Engineer: A phenylalanine on a helix marks the binding site of our target, a DUF2795 domain-containing protein from Halorubraceae.

The target sequence is: MTSEVHLSRVEDEFREHSYPVAHEDLVDSCAGTTVLFADGDADLGELVADIDQERFESAEDAFTALQNVLPIEALGEPGQSDGDA

The starting minibinder, 92 residues long, is: SLEEERAEEIREILREELREEFLYLRENLNADISDSFIDKSIENTADNVIKKGLSPEVIRSVFRDLPEEKPESEDYAIEYIVKIKNRILQAQ

Predicted starting complex, target first:
């Protein structure tokens, strides 16, 4: 549905749900949404699928959990290539 | 206990250093970051650091060695924080 979002906007995407939301439902809803990083991208549904949590109590809860499973190699080092330039 | 003192020192370092990074992003890039989110992110990071048994000195060195370059826009603010958190959790 939504095609592409930056990581900073993912919590807003999660806010489009009613909470609590089941892990499986969030995965299915987020499939096909691309999260853009400075040096790469990933499918939001696949990222949510990596979270080991059965239910999310709020968008903030989901987003905090998401940050713990983000792929390190896709993110790079702090201060490295942050932005369009 | 020594374990509890080390844990509290780690929390203090992160409350000081990570919060300063969050505040920079909010103030200078207008990132939409609430105080509640900052507090939860710091506590989550601290819990993970304590669980891995990392030392306060290692955490201090990560912040000391951070590049001076900051993200150019709010679009990259959270990504920047996550990069710092990952660097901390991979430090040894």

How do they meet?

Analyst: Mainly through the binder's second and fourth helices and the loop preceding the fourth. All structures and outcomes here come from predicting and comparing complexes, with nothing measured. Each mutant builds on the best design so far and is judged against it.

Engineer: Does p.Glu79Ile, in the binder's fourth helix, reduce binding?

Analyst: Yes, it reduces predicted binding. Glu79 rests against target Phe37 and Leu75 and hydrogen-bonds to the backbone of target Ala38. An isoleucine side chain cannot form that bond, which may matter, but this mutant cannot be placed reliably.

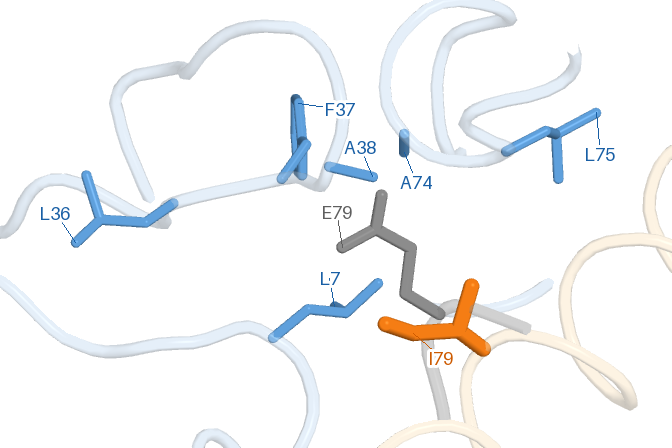
Binder p.Glu79Ile near target Phe37, Ala38 and Leu75, with the old side chain gray, the new one orange and target residues blue. Dashes in these pictures mark polar contacts in a single prediction; the description keeps to bonds found in a majority of the models.

Engineer: Does p.Asp75Leu, in the loop, cost us any binding?

Analyst: No cost; predicted binding holds. Both residues touch target His6 and bond to target Ser8 through the backbone, which probably explains the tolerance. Leucine also reaches target Arg9 without clear benefit, so Asp75 stays.

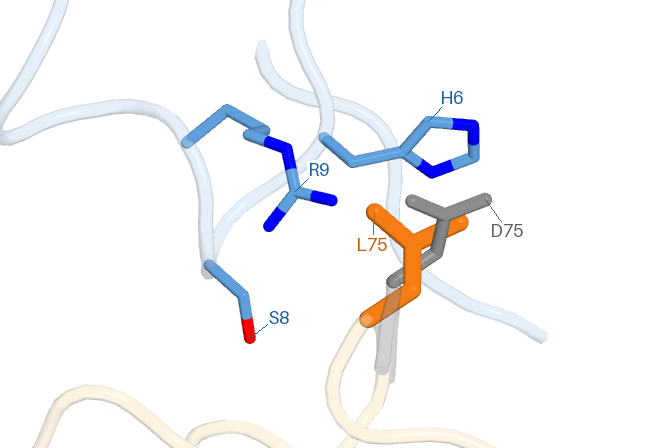
Binder p.Asp75Leu beside target His6, Ser8 and Arg9.

Engineer: Is p.Ile78Leu with p.Lys83Phe harmful or helpful to the complex?

Analyst: Harmful, by prediction. In the fourth helix, Ile78 nestles against target Leu7, Ser8 and Phe63, while Lys83 bonds to the target's backbone and pairs with its Asp82. Phenylalanine cannot supply those polar links, but the mutant's placement is uncertain and neither replacement can be singled out.

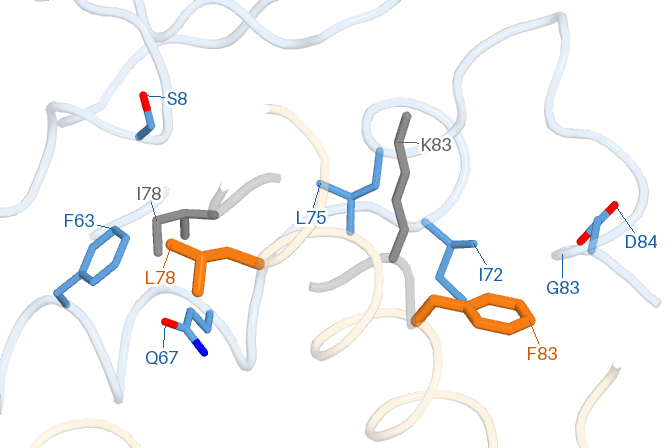
Binder p.Ile78Leu and p.Lys83Phe with target Ser8, Phe63 and Leu75.

Engineer: Does p.Phe37Leu, in the binder's second helix, reduce binding?

Analyst: No, it increases modelled binding, and we carry it forward. Leucine still meets target Phe63, although target Glu60 loses a backbone hydrogen bond from this position and its salt bridge with binder Lys40. The contacts don't explain the gain; perhaps the smaller hydrophobic group fits more easily.

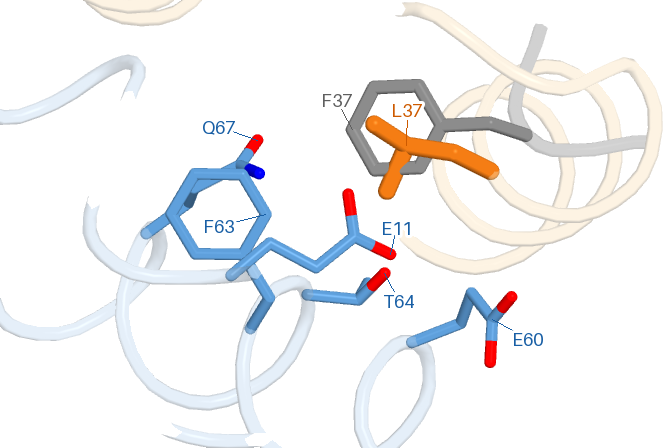
Binder p.Phe37Leu near target Glu60 and Phe63.

Engineer: Do p.Glu79Asp and p.Asn86Tyr together cost us anything?

Analyst: No, they gain predicted binding, and both are kept. Asp79 retains the bond to target Ala38 and trades contact with target Phe37 for Leu7. Further along the fourth helix, Tyr86 touches target Ile72 as asparagine does, but adds hydrogen bonds to the target backbone at Gln67 and Leu70. This mutant alone cannot divide the credit.

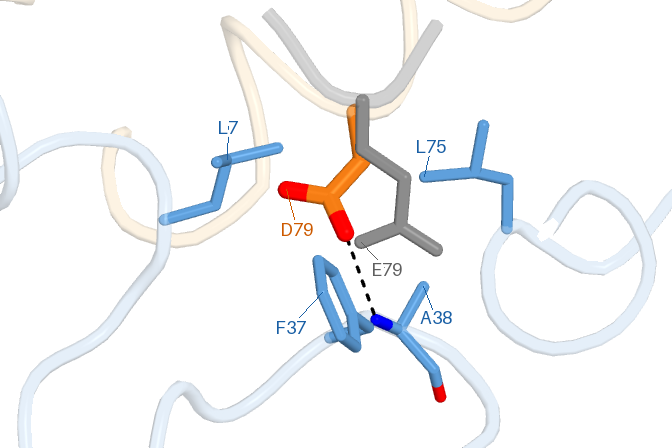
Binder p.Glu79Asp among target Leu7, Phe37, Ala38 and Leu75.

Engineer: Is the loop replacement p.Tyr76Arg harmful or helpful?

Analyst: Harmful in the model. Tyrosine lies against target His6 and Ala38, whereas arginine keeps only Ala38. Binder Asp79 also loses target Leu7, and binder Tyr86 its bond to target Gln67, suggesting that the disturbance spreads.

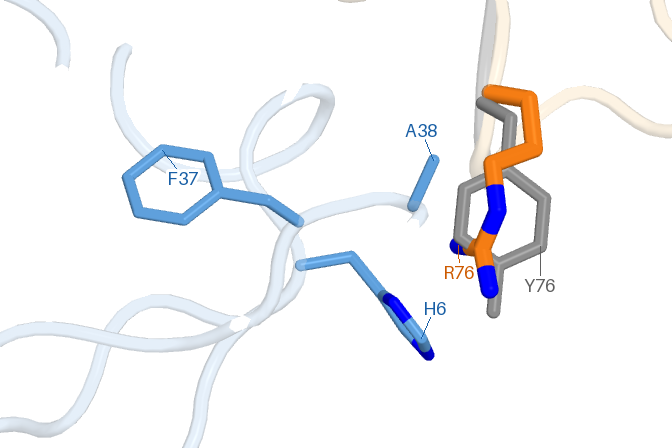
Binder p.Tyr76Arg beside target His6, Phe37 and Ala38.

Engineer: Does p.Lys85Gln, in the fourth helix, reduce binding?

Analyst: No, computed binding increases, making this the best design so far. Either residue hydrogen-bonds to target Gln67, but now binder Ser41 does too. The shorter, neutral amide may let Gln67 engage both binder helices.

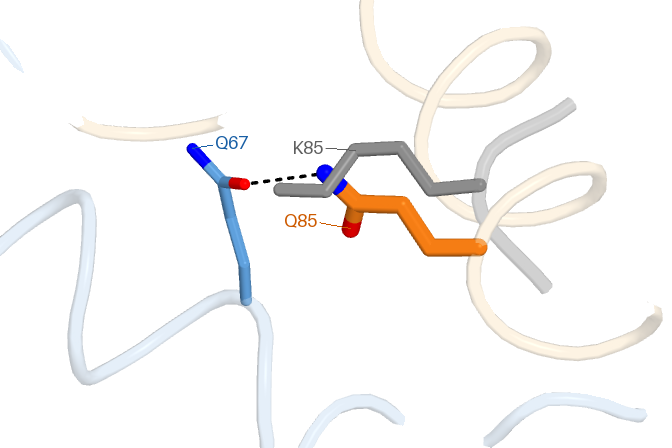
Binder p.Lys85Gln next to target Gln67.

Engineer: Does p.Ser36Ala, in the second helix, cost us binding?

Analyst: Yes, predicted binding drops. Alanine touches target Glu60 as serine does, but binder Lys40 shifts from target Glu60 to Asp61, and binder Ser41 loses its bond to target Gln67. The hydroxyl may help position this helix.

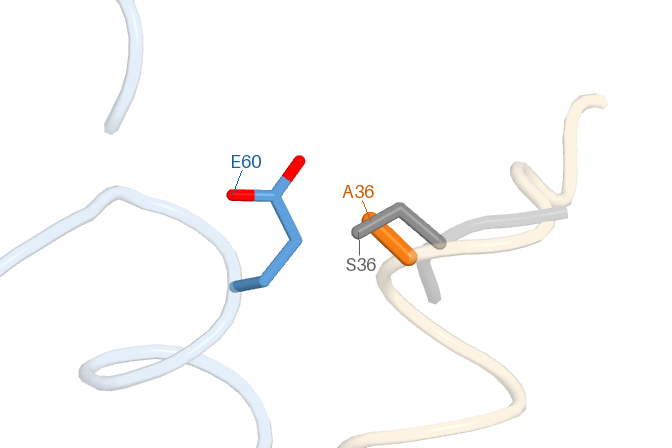
Binder p.Ser36Ala next to target Glu60.

Engineer: Is p.Gln85Thr harmful or helpful?

Analyst: Very harmful, the prediction says. No dependable arrangement emerges, so threonine's contacts are unknown. It may be too short to take over glutamine's bond to target Gln67, and its branching near the backbone generally suits helices less well.

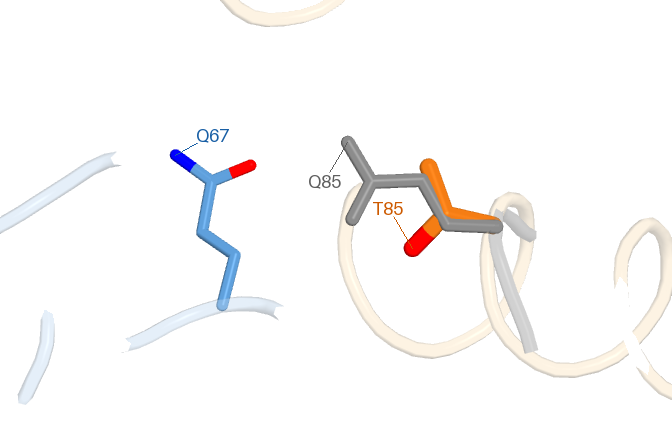
Binder p.Gln85Thr, laid onto the earlier design's pose, with target Gln67.

Engineer: Does p.Ser36His with p.Ile78Arg reduce binding?

Analyst: Yes, expected binding falls sharply. Ser36 normally touches target Glu60, and Ile78 sits against target Leu7, Ser8 and Phe63. A long, charged arginine plausibly suits that largely hydrophobic patch poorly, but the mutant has no trustworthy placement and histidine could share the blame.

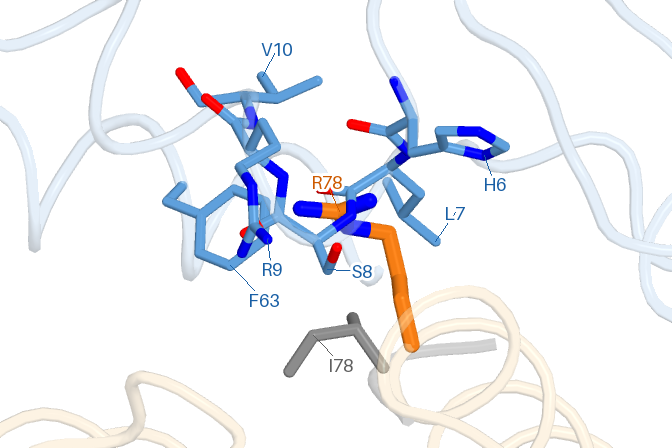
Binder p.Ile78Arg, overlaid on the earlier design's pose, with target Leu7, Ser8 and Phe63.

Engineer: Do p.Lys40Met and p.Tyr76Leu cost us anything?

Analyst: No cost; modelled binding holds, though neither is adopted. In the second helix, methionine keeps lysine's contact with target Glu60 and adds Asp61 and Thr64. In the loop, leucine keeps target Ala38 but gives up His6 and Phe37. A gain may offset a loss, or both may matter little.

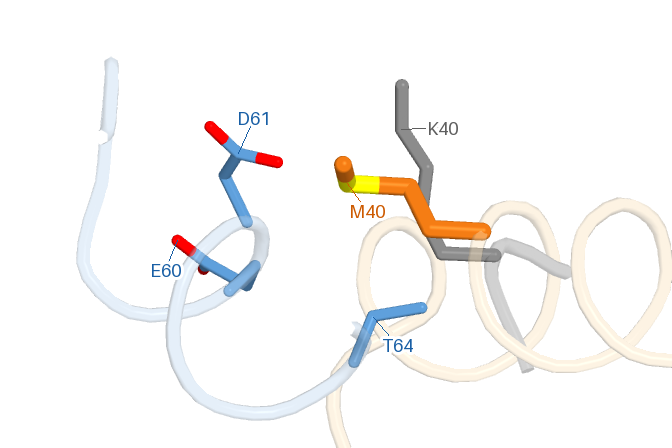
Binder p.Lys40Met near target Glu60, Asp61 and Thr64.

Engineer: Is p.Asn44Ser, in the second helix, harmful or helpful?

Analyst: Harmful, as computed. Serine preserves the hydrogen bond to target Asn68 but loses asparagine's contact with target Thr64, so the extra reach seems useful.

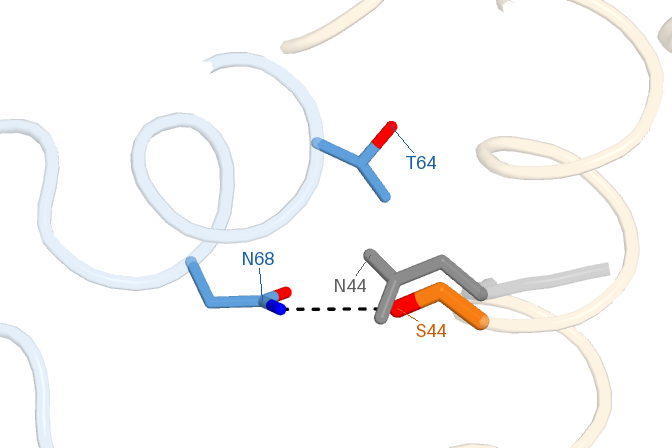
Binder p.Asn44Ser beside target Thr64 and Asn68.

Engineer: Does p.Lys40Ser reduce binding?

Analyst: No, it increases predicted binding and joins the best design so far. Where lysine leans on target Glu60, serine hydrogen-bonds to target Thr64. Binder Leu37 gains a backbone bond to target Glu60, while binder Tyr86 adds a bond to target Asn68's backbone and contact with Leu70. A small polar residue may let the surfaces settle closer.

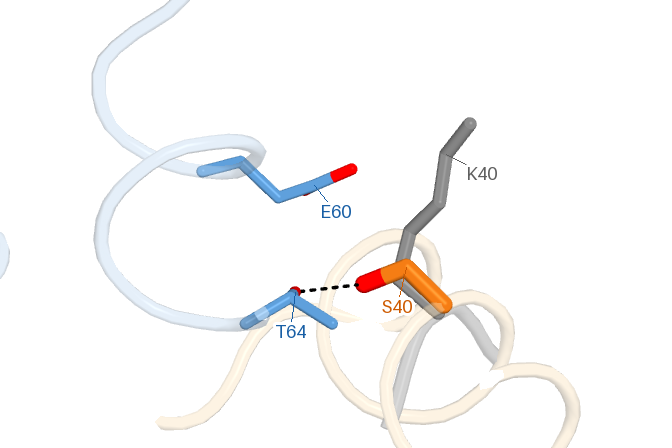
Binder p.Lys40Ser near target Glu60 and Thr64.

Engineer: Does restoring glutamate with p.Asp79Glu cost us anything?

Analyst: Yes, binding is predicted to weaken. Both acids bond to target Ala38's backbone and touch Leu75, but glutamate lies against target Phe37 and Ala38 instead of Leu7, and binder Tyr76 loses target Phe37. Despite some new contacts elsewhere, the shorter acid appears to fit better, now judged on its own.

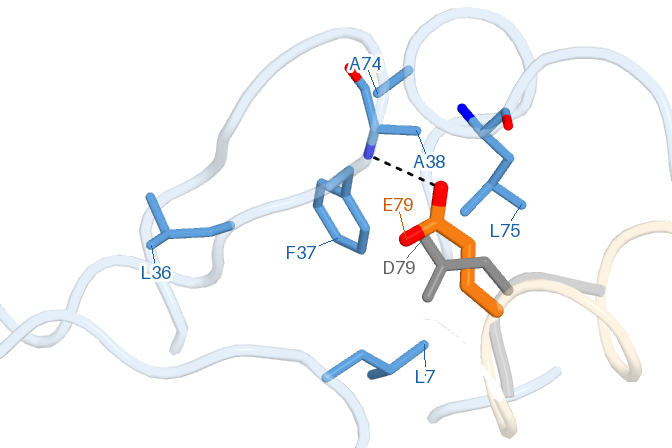
Binder p.Asp79Glu among target Leu7, Phe37, Ala38 and Leu75.

Engineer: Is p.Asp79Glu combined with p.Gln85Lys harmful or helpful?

Analyst: Strongly harmful in the prediction. Glutamate again trades target Leu7 for Phe37, and lysine still bonds to target Gln67. However, binder Leu37, Ser41 and Asn48 lose their bonds to target Glu60, Gln67 and Asn68, respectively. Since glutamate alone costs less, lysine probably adds harm by unsettling the second helix.

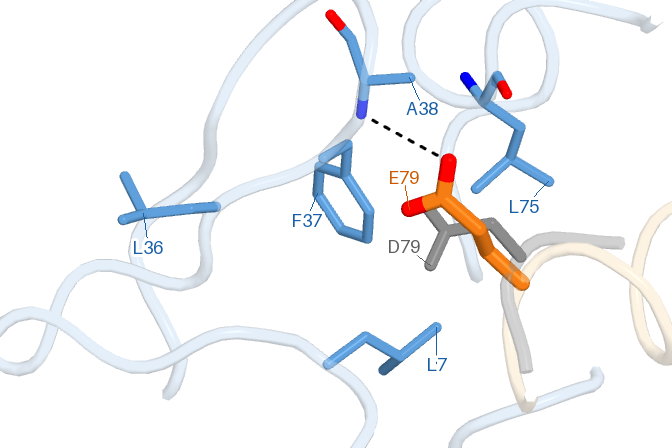
Binder p.Asp79Glu with target Leu7, Leu36, Phe37, Ala38 and Leu75.

Engineer: Does p.Asp79Trp reduce binding?

Analyst: Yes, it greatly reduces computed binding. Tryptophan touches target Leu7, Phe37 and Ala38 but forfeits the Ala38 hydrogen bond and the Leu75 contact. Binder Tyr86 also loses its bonds to the target backbone, as though the bulky ring displaces the fourth helix.

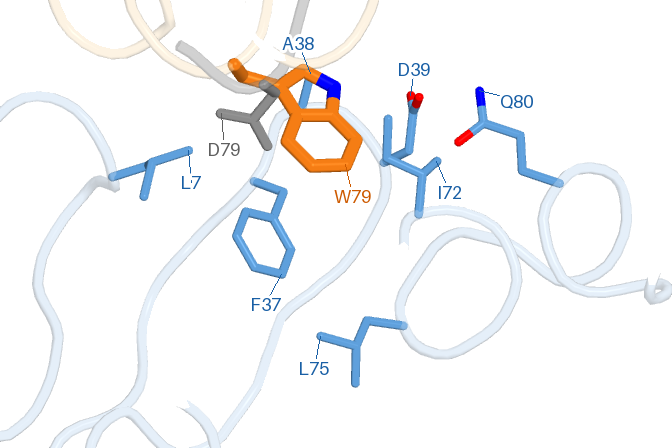
Binder p.Asp79Trp among target Leu7, Phe37, Ala38 and Leu75.

Engineer: Does p.Leu37Lys cost us binding?

Analyst: Yes, much of the predicted binding is lost. Lysine forms a salt bridge with target Glu11 but leaves Phe63 and Glu60, and binder Ser40, Ser41 and Asn44 lose their hydrogen bonds to the target. The charge pair seems a poor substitute for hydrophobic contact.

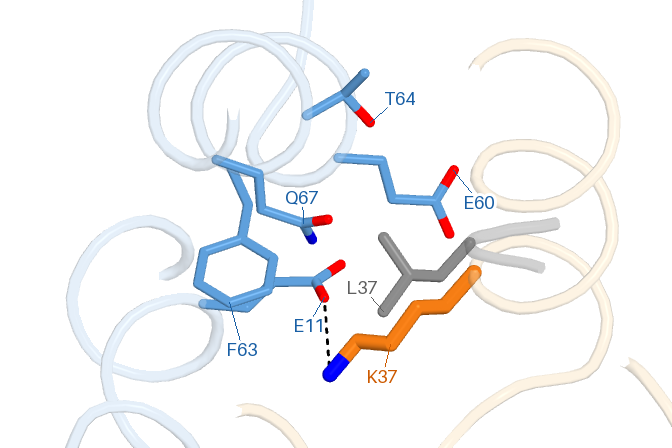
Binder p.Leu37Lys near target Glu11, Glu60 and Phe63.

Engineer: Is p.Arg87Tyr, in the fourth helix, harmful or helpful?

Analyst: Neither; it is roughly neutral in the model. Arginine has no consistent target partner in the best design so far. Tyrosine reaches target Pro78 without evident benefit, so Arg87 stays.

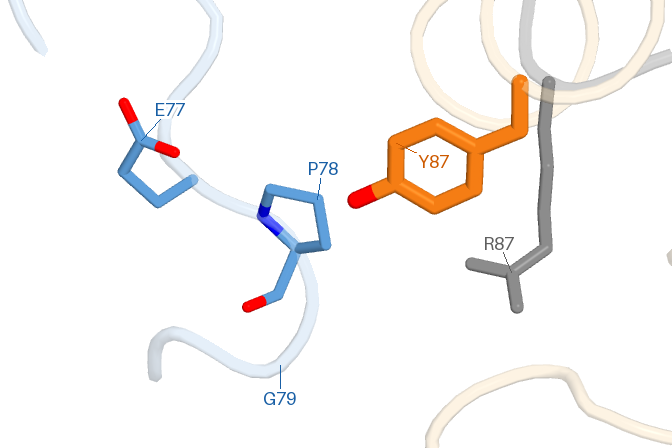
Binder p.Arg87Tyr beside target Glu77, Pro78 and Gly79.

Engineer: Does p.Leu37Arg with p.Glu74Arg reduce binding?

Analyst: Yes, predicted binding falls steeply. Leu37 normally meets target Phe63, while Glu74, in the binder's loop, only grazes target Ser8. The mutant's contacts cannot be assigned reliably. The lysine result points toward the charge at position 37, although these replacements aren't separated.

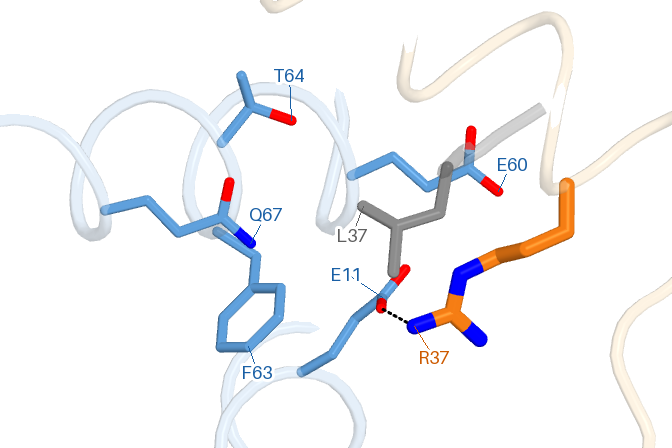
Binder p.Leu37Arg, placed on the earlier design's pose, with target Glu11, Glu60 and Phe63.

Engineer: Which design is best overall?

Analyst: The one carrying p.Phe37Leu, p.Lys40Ser, p.Glu79Asp, p.Lys85Gln and p.Asn86Tyr. It is predicted to bind far better than the start, with a confidently modelled interface.

Its sequence is: SLEEERAEEIREILREELREEFLYLRENLNADISDSLIDSSIENTADNVIKKGLSPEVIRSVFRDLPEEKPESEDYAIDYIVKIQYRILQAQ

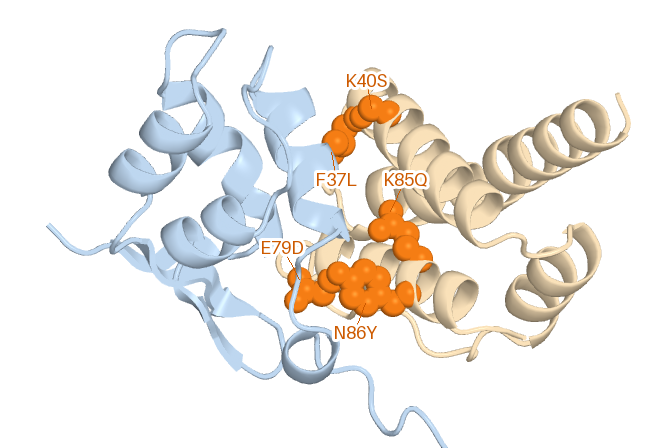
The final complex, with the target pale blue, the binder pale orange and side chains that differ from the start as orange spheres.

Engineer: What does this target want from a binder?

Analyst: The predictions favor compact hydrophobic residues surrounded by well-sized hydrogen-bonding ones. Binder Leu37 and Ile78 cover target Phe63, although Ile78 is never varied alone. Along the second helix, small polar Ser36, Ser40 and Ser41 bond to target Glu60, Thr64 and Gln67, while the amides of binder Asn44 and Asn48 reach target Asn68.

In the fourth helix, they favor a short acid at 79 for the backbone of target Ala38 and a neutral glutamine at 85 for target Gln67. Binder Tyr86 bonds to the nearby target backbone, though its own benefit is never isolated. In the loop, binder Tyr76 covers target His6, Phe37 and Ala38, and leucine may be tolerated there.

They disfavor positive charge at binder positions 37, 76 and 85, isoleucine, glutamate or tryptophan at 79, and shortening Ser36, Asn44 or Gln85. Extra contacts at binder positions 75 and 87 bring no clear predicted gain.